The target is a DNA-binding protein from an unclassified Bradyrhizobium.

Target sequence, possibly a single domain of the protein: MRKPLKRKIVLAEIPDGRRCYTPEQCAEMLGVAMSTLWLILKSGTLKSFKAGRSRRITADAFHTYQDRGAS

Starting nanobody (VHH), numbered sequentially like the target: QVQLQESGGGLVQPGGSLRLSCAASGSGYNIIVMGWYRQAPGKQREQVATIIGGTIPLYADSVKGRFTISRDNAKNTVYLQMNSLKPEDTAVYYCNAQYTRRGEPGRESWGQGTQVTVSS

Modelled complex:
């Protein structure tokens, strides 16, 4: 009889595709100071995730954020 | 682009109060920062209060405890409640917005300004 070897599958931390931005890149694209960008991230209005010690923003999250004012 | 219309300036005695309003118009933009700056004659323009993401206020030290910034996100309107006004608050007050849209770099707009005069 084969033992069931089930490992926990962690899917929530997988980043989107090949395109992510750094916080510095996002601040440059938005034309805001880094301090402002960090407050935007803190507010939760721009989604981000940790990849090791580095914080990253998927291109999809960034473009969704830019589109929030569009109807 | 985003256009800004200020209102609420005027003449007031020391210790008095005023409320400034700034309405933003322009569809298709996400307005990420709104706020107030001021410039007195012979001085550089200085930040007074900003609100980031519609929720996080930042204040200049000189106005903390006396001024309150708020934003009505449904109306894209920012308010500055100014209490305990002092003669040194006399300036032209300018509304500012930083905003974004997909496919474009971030942009900034300024209002034309509203005069606040605190004098006995």
């Amino acid at each position: 009889m084969r033992k069931p070897l089930k490992r926990k599958i962690v899917l929530a931390e997988i980043p989107d595709g090949r395109r992510c931005y750094t916080p510095e890149q996002c601040a440059e694209m938005l034309g805001v100071a880094m301090s402002t960008l960090w407050l935007i991230l803190k507010s939760g209005t721009l989604k981000s995730f940790k990849a090791g010690r580095s914080r990253r923003i998927t291109a999809d999250a960034f473009h969704t954020y830019q589109d929030r004012g569009a109807s | 682009q985003v256009q800004l219309q200020e209102s609420g300036g005027g003449l007031v005695q020391p210790g008095g109060s005023l409320r400034l309003s700034c309405a933003a118009s322009g569809s298709g933009y996400n307005i990420i920062v709104m706020g107030w700056y001021r410039q007195a004659p012979g001085k550089q323009r200085e930040q007074v209060a900003t609100i980031i993401g519609g929720t996080i206020p930042l204040y200049a030290d000189s106005v903390k405890g006396r001024f309150t910034i708020s934003r009505d996100n449904a109306k894209n309107t920012v308010y500055l409640q100014m209490n305990s006004l002092k003669p040194e608050d006399t300036a032209v007050y300018y509304c500012n917005a930083q905003y974004t849209r997909r496919g474009e770099p971030g942009r900034e707009s300024w209002g034309q300004g509203t005069q606040v005069t605190v004098s006995s």

All structures here are computed models, so every effect on binding is a prediction rather than a measurement.

The first step makes two swaps, I52V in CDR2 and R101T in CDR3. The nanobody's Ile52 rests against the target's helical residues Thr36, Leu39 and Ile40, while Arg101 hydrogen-bonds to target Gln66 through its backbone. The variant scores below the starting design. The pose shifts, and Val52 loses Thr36, though Thr101 keeps the backbone bond. Valine may be too short to cover this largely hydrophobic patch, but either swap could be responsible.

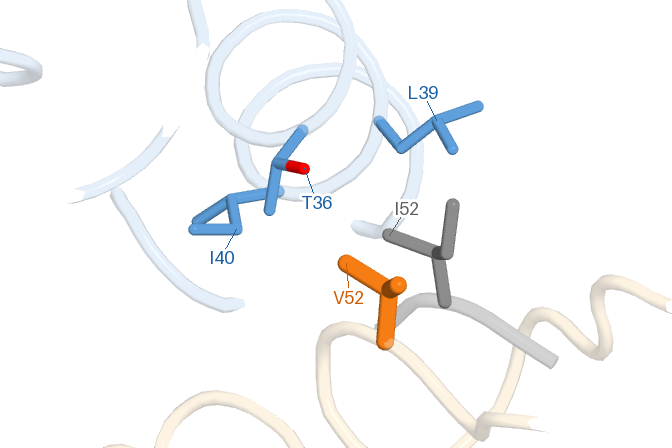
I52V beside target Thr36, Leu39 and Ile40, with the old side chain in gray, the new one in orange and target residues in blue. Here and below, any dashes link polar atoms that lie close in one sampled model; the description keeps to bonds found in a majority of the models.

Next come Y29F in CDR1 and R102K in CDR3. Tyr29 only grazes target Gly69, whereas Arg102 lies against target His63 and Asp67 and forms a salt bridge with the latter. Predicted binding is much weaker, and the model finds no reliable pose. Lysine keeps the charge but lacks arginine's reach and flat guanidinium group. That may matter here, although the loss of the tyrosine hydroxyl can't be ruled out.

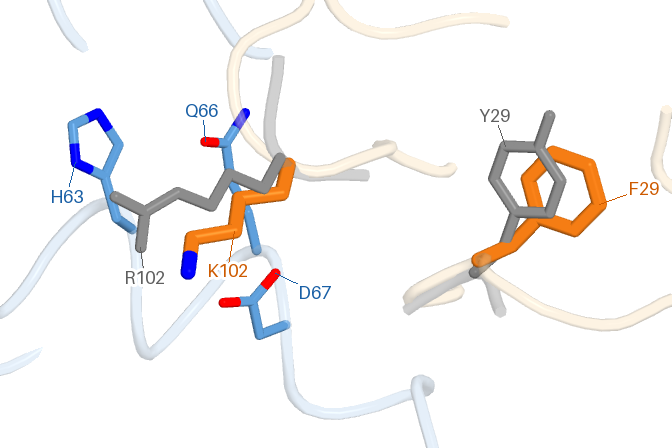
R102K and Y29F laid onto the earlier design's pose, with target His63, Gln66 and Asp67.

R102L, on its own, puts a neutral hydrophobic side chain in place of that same salt-bridging arginine. Predicted affinity decreases sharply, with no dependable placement on the target. The starting design therefore seems to rely on Arg102, perhaps for its pairing with Asp67.

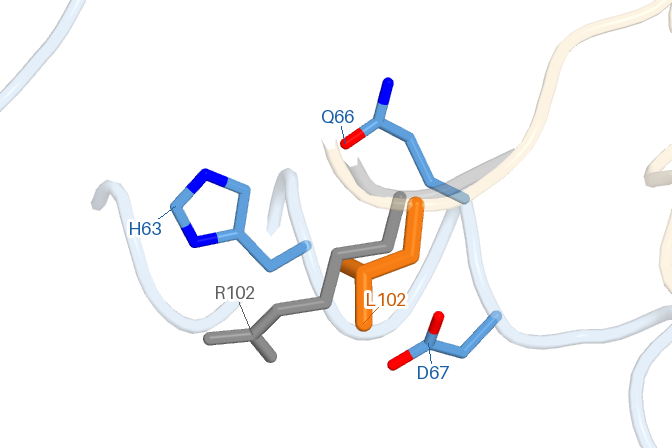
R102L superimposed on the earlier design's pose, near target His63, Gln66 and Asp67.

R102Q then comes paired with G103A, changing both the arginine and a neighboring glycine that brushes target Gln66. The pair underperforms badly in silico, and the pose is uncertain. Glutamine can hydrogen-bond but cannot form a salt bridge, and alanine restricts the backbone more than glycine does. This step can't separate the two effects.

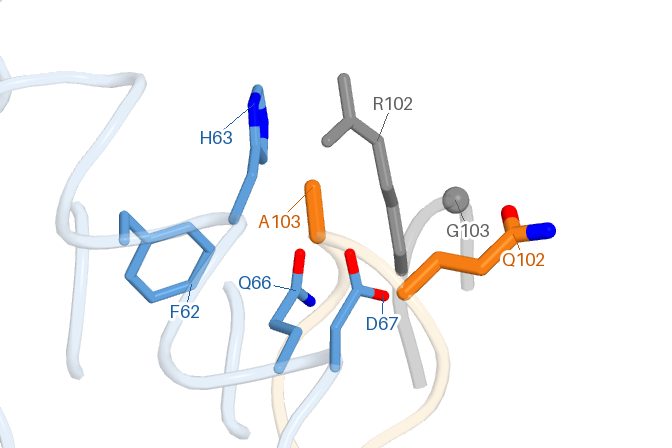
R102Q and G103A overlaid on the earlier design's pose, with target Phe62, His63, Gln66 and Asp67.

Q98Y and R101N change two other CDR3 residues. Gln98 hydrogen-bonds to the backbone of Gly31 in a target loop, and Arg101 has its backbone bond to Gln66. The result scores far below the starting design and has no convincing pose. An aromatic ring may be too bulky beside that loop, though Asn101 could also be disturbing CDR3.

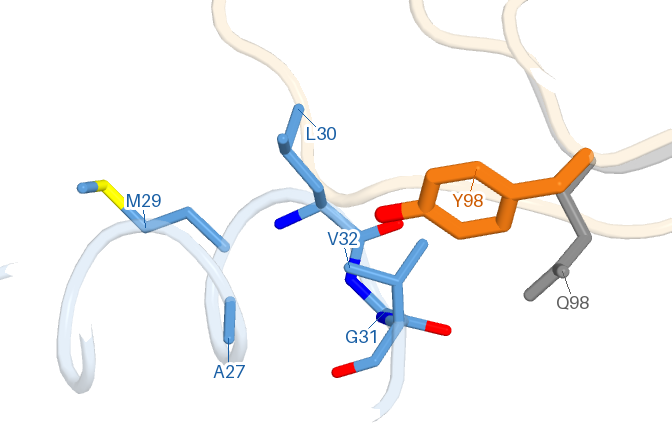
Q98Y placed on the earlier design's pose, near target Ala27, Met29, Leu30, Gly31 and Val32.

E104R reverses the charge of a CDR3 residue that only skims target Met29 and Gln66. Predicted binding is about the same, and the swap isn't kept. Arg104 is just as peripheral. Elsewhere, Arg102 gains a hydrogen bond to the target's His63 backbone, while Gln98 and Arg101 lose their bonds to Gly31 and Gln66. The charge at 104 appears to matter little.

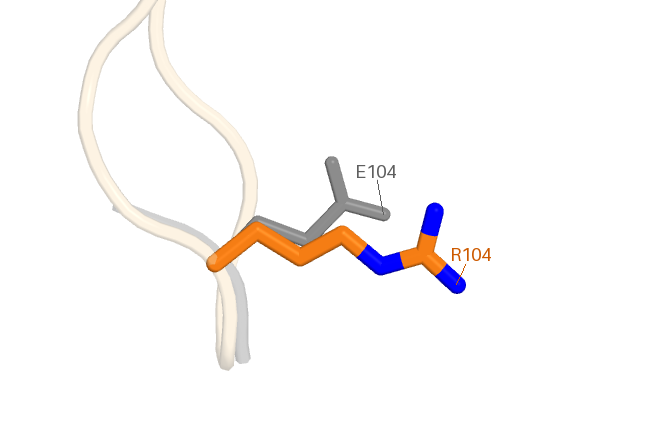
E104R, with no target residue close enough to be drawn.

In CDR1, N30H replaces an asparagine that hydrogen-bonds to the backbone of target Tyr65 and leans on target Arg68. Predicted affinity increases, and this variant becomes the parent sequence. His30 hydrogen-bonds to Tyr65 and to the Arg68 backbone, and it lies against both residues. The likely advantage is that imidazole keeps polar bonding while adding a flat surface for packing. The nanobody's Ile32 also trades contact with Tyr65 for target Val32, and its Ile56 loses target Ser43.

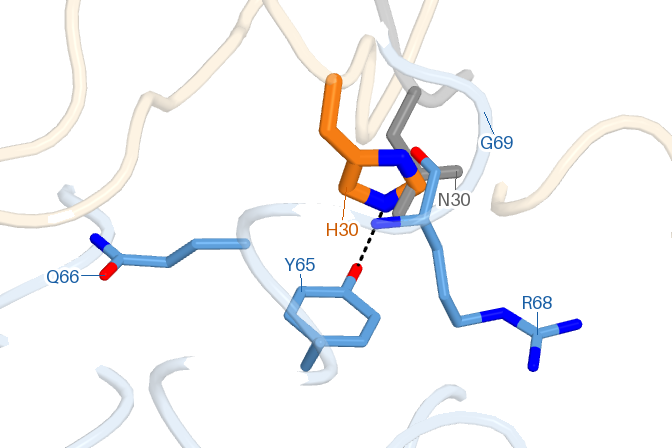
N30H among target Tyr65, Gln66, Arg68 and Gly69.

G26Y adds a large ring at a CDR1 position with no consistent target contact. The variant scores level with the parent sequence and isn't carried forward. Tyr26 makes only glancing contact with target Gly69, so the extra bulk probably sits too far out to contribute.

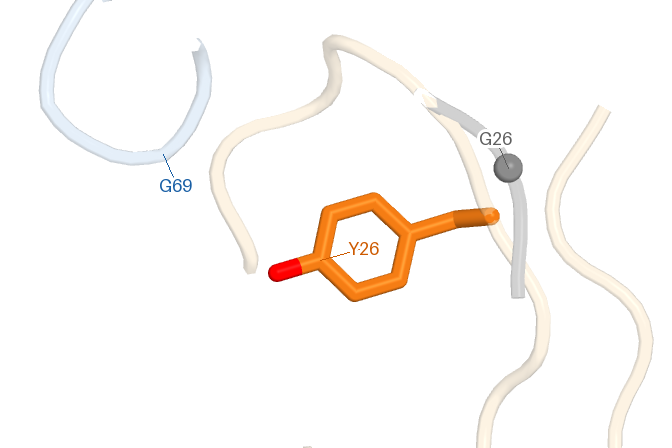
G26Y next to target Gly69.

The next step combines H30N, which removes the histidine engaging Tyr65 and Arg68, with G103L at the glycine beside Gln66. Predicted binding is far weaker than for the parent sequence. Asn30 returns to its original contacts, and Ile32 moves from Val32 back to Tyr65. Leu103 hardly meets target His63 and Gln66. Giving up the histidine presumably explains part of the drop, and leucine may also constrain CDR3 while adding little contact.

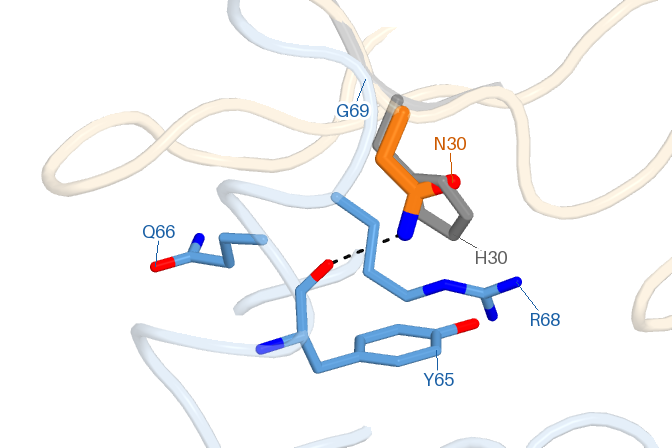
H30N with target Tyr65, Gln66, Arg68 and Gly69.

I32Y and I56L alter two hydrophobic contacts. Ile32 in CDR1 sits against target Leu30 and Val32, and Ile56 in CDR2 against target Leu39. The variant falls far below the parent sequence in silico, and the model can't place it with confidence. Tyrosine may overfill a site suited to a compact aliphatic group, but the different branching of Leu56 could contribute too.

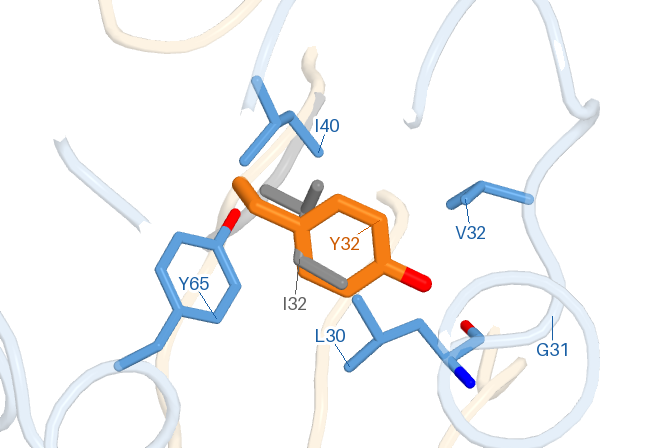
I32Y laid onto the earlier design's pose, with target Leu30, Gly31, Val32, Ile40 and Tyr65.

R102N and G103N put asparagines in place of the arginine paired with Asp67 and the glycine near Gln66. Predicted affinity decreases steeply, and no clear pose emerges. A short amide at 102 plausibly offers neither charge pairing nor much packing, though the change at 103 clouds that reading.

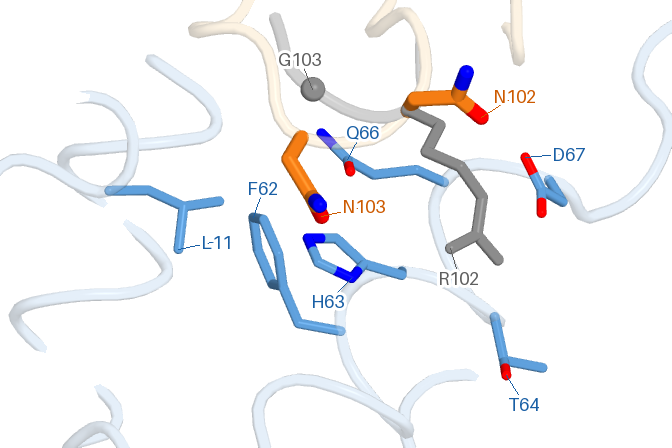
R102N and G103N superimposed on the earlier design's pose, with target Leu11, Phe62, His63, Thr64, Gln66 and Asp67.

G28A in CDR1 and G106T in CDR3 give side chains to two glycines. Both make backbone-to-backbone hydrogen bonds, Gly28 with target Ser71 and Gly106 with target Met29. This design scores far below the parent sequence and lacks a trustworthy pose. Such bonds need a close approach and suitable backbone angles, which either added side chain could prevent.

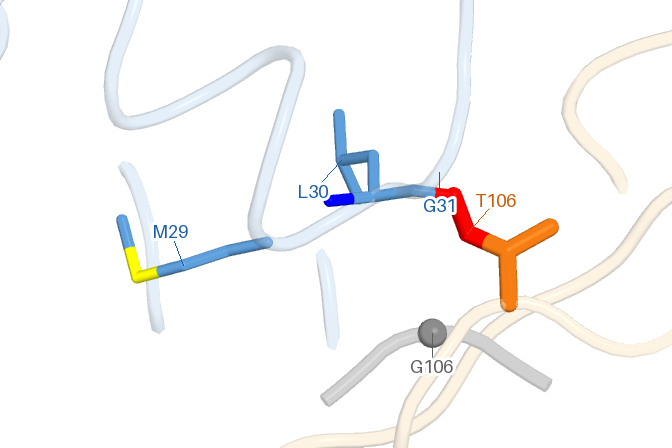
G106T near target Met29, Leu30 and Gly31.

R102Q now appears alone, replacing the arginine at His63 and Asp67 with His30 in place. Predicted binding is much weaker, and the placement is again unresolved. Glutamine is enough to cause a large drop with Gly103 intact, which suggests that a neutral polar group is a poor substitute here.

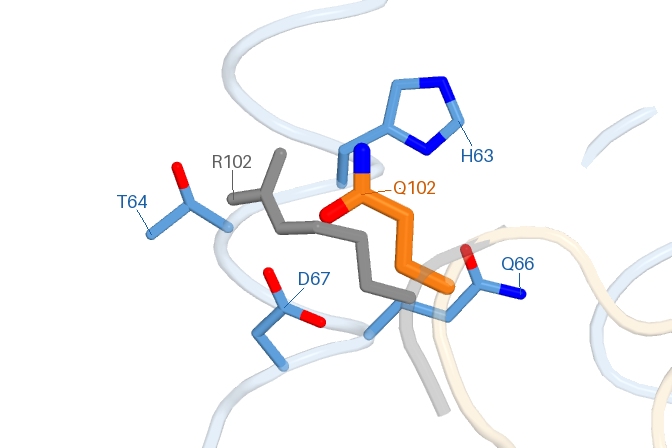
R102Q beside target His63, Thr64, Gln66 and Asp67.

I52N makes a CDR2 contact polar. In the current parent sequence, Ile52 touches target Thr36 and Leu39. The variant underperforms by a wide margin in silico. Asn52 retains only Leu39, and its amide is probably a poor match for a surface that rewards nonpolar contact.

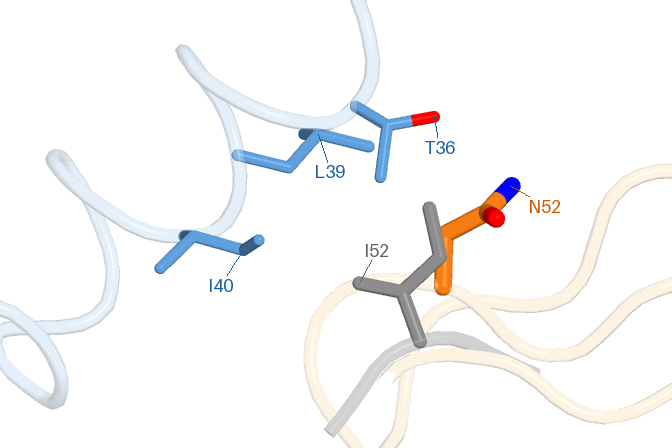
I52N facing target Thr36, Leu39 and Ile40.

Q98K and R102L together replace the glutamine bonded to the Gly31 backbone and the arginine salt-bridged to Asp67. The pair outperforms the parent sequence in silico, and both swaps are carried forward. Lys98 only brushes target Gly31 and Val32, while Leu102 lies against His63 and Asp67 without a salt bridge. His30 switches its Tyr65 hydrogen bond to that residue's backbone, Ile32 loses Val32, and Arg101 loses its bond to Gln66.

These contacts don't explain the gain. R102L alone fared very poorly in the starting design, so His30, Lys98 or both seem to change what position 102 accepts. The pair moves a positive charge along CDR3, which might matter, but neither swap can be credited separately.

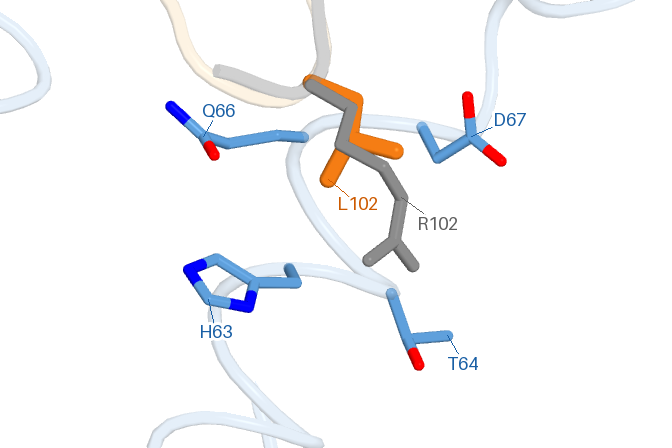
R102L with target His63, Thr64, Gln66 and Asp67.

I52T swaps the isoleucine, here touching target Thr36, Leu39 and Ile40, for a smaller residue that is also beta-branched. Predicted affinity decreases greatly. Thr52 reaches only Ile40. Together with the valine and asparagine variants, this suggests that the patch needs both the size and the hydrophobicity of isoleucine.

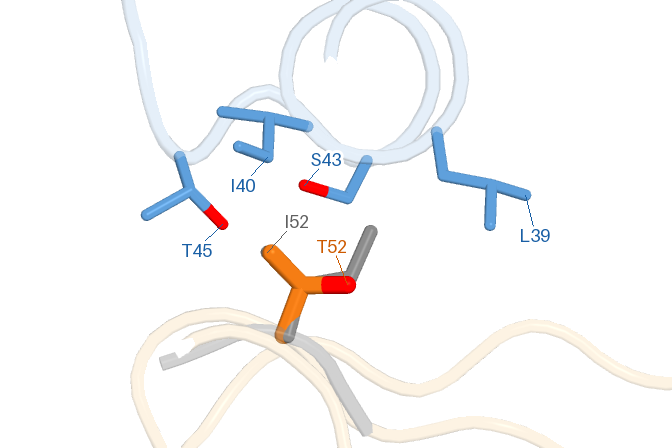
I52T with the old binder laid onto the new pose, showing target Leu39, Ile40, Ser43 and Thr45.

G53D in CDR2 and E108S in CDR3 change two residues that have no persistent contact with the target. The variant scores above the parent sequence, and both swaps stay. Asp53 hydrogen-bonds to target Tyr65 and rests against it, while Ser108 remains out of contact. Ile32 regains Val32, and Arg101 recovers its backbone bond to Gln66. The new Tyr65 interaction is the more obvious explanation, but E108S could help indirectly.

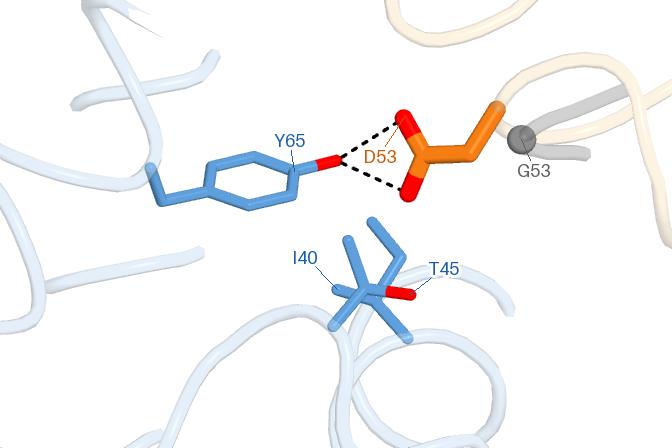
G53D near target Ile40, Thr45 and Tyr65.

That design is the best overall. It carries N30H, G53D, Q98K, R102L and E108S, scores far above the start, and has a confidently modeled interface.

Final sequence: QVQLQESGGGLVQPGGSLRLSCAASGSGYHIIVMGWYRQAPGKQREQVATIIDGTIPLYADSVKGRFTISRDNAKNTVYLQMNSLKPEDTAVYYCNAKYTRLGEPGRSSWGQGTQVTVSS

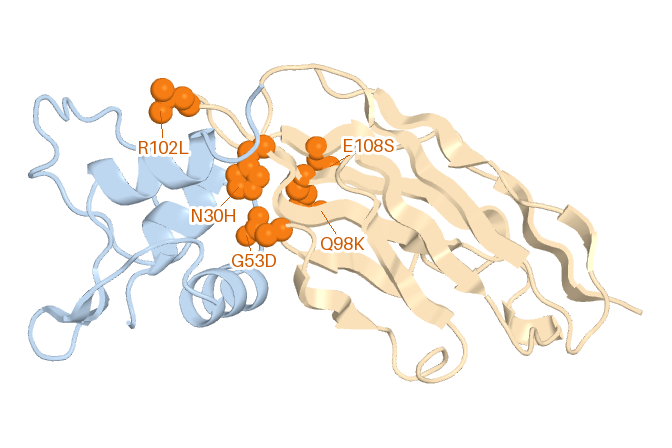
The whole final complex, with the target in pale blue, the nanobody in pale orange and the side chains that differ from the start as orange spheres.

For this target, the predictions favor aliphatic side chains on the hydrophobic patches. The nanobody's Ile52 covers target Thr36, Leu39 and Ile40, supported by Ile56 and Leu58 at Leu39, while Ile32 meets target Leu30, Val32 and Tyr65. Around Tyr65, they favor residues that both pack and hydrogen-bond: histidine at 30 and, less certainly, aspartate at 53.

CDR3 holds target Gln66 through Thr100, which also touches Leu30, and through the backbones of Arg101, Gly103 and Glu104. The Gly106 backbone pairs with that of target Met29. Position 102 covers target His63 and Asp67, with arginine favored in the starting context and leucine working alongside His30 and Lys98.

The models argue against smaller or polar residues at 52 and against amides at 102. Tyrosine at 32 or 98 and replacements for glycines 28, 103 and 106 also look risky, although each was tested only with another swap. Added bulk at 26 and charge reversal at 104 bring no predicted benefit.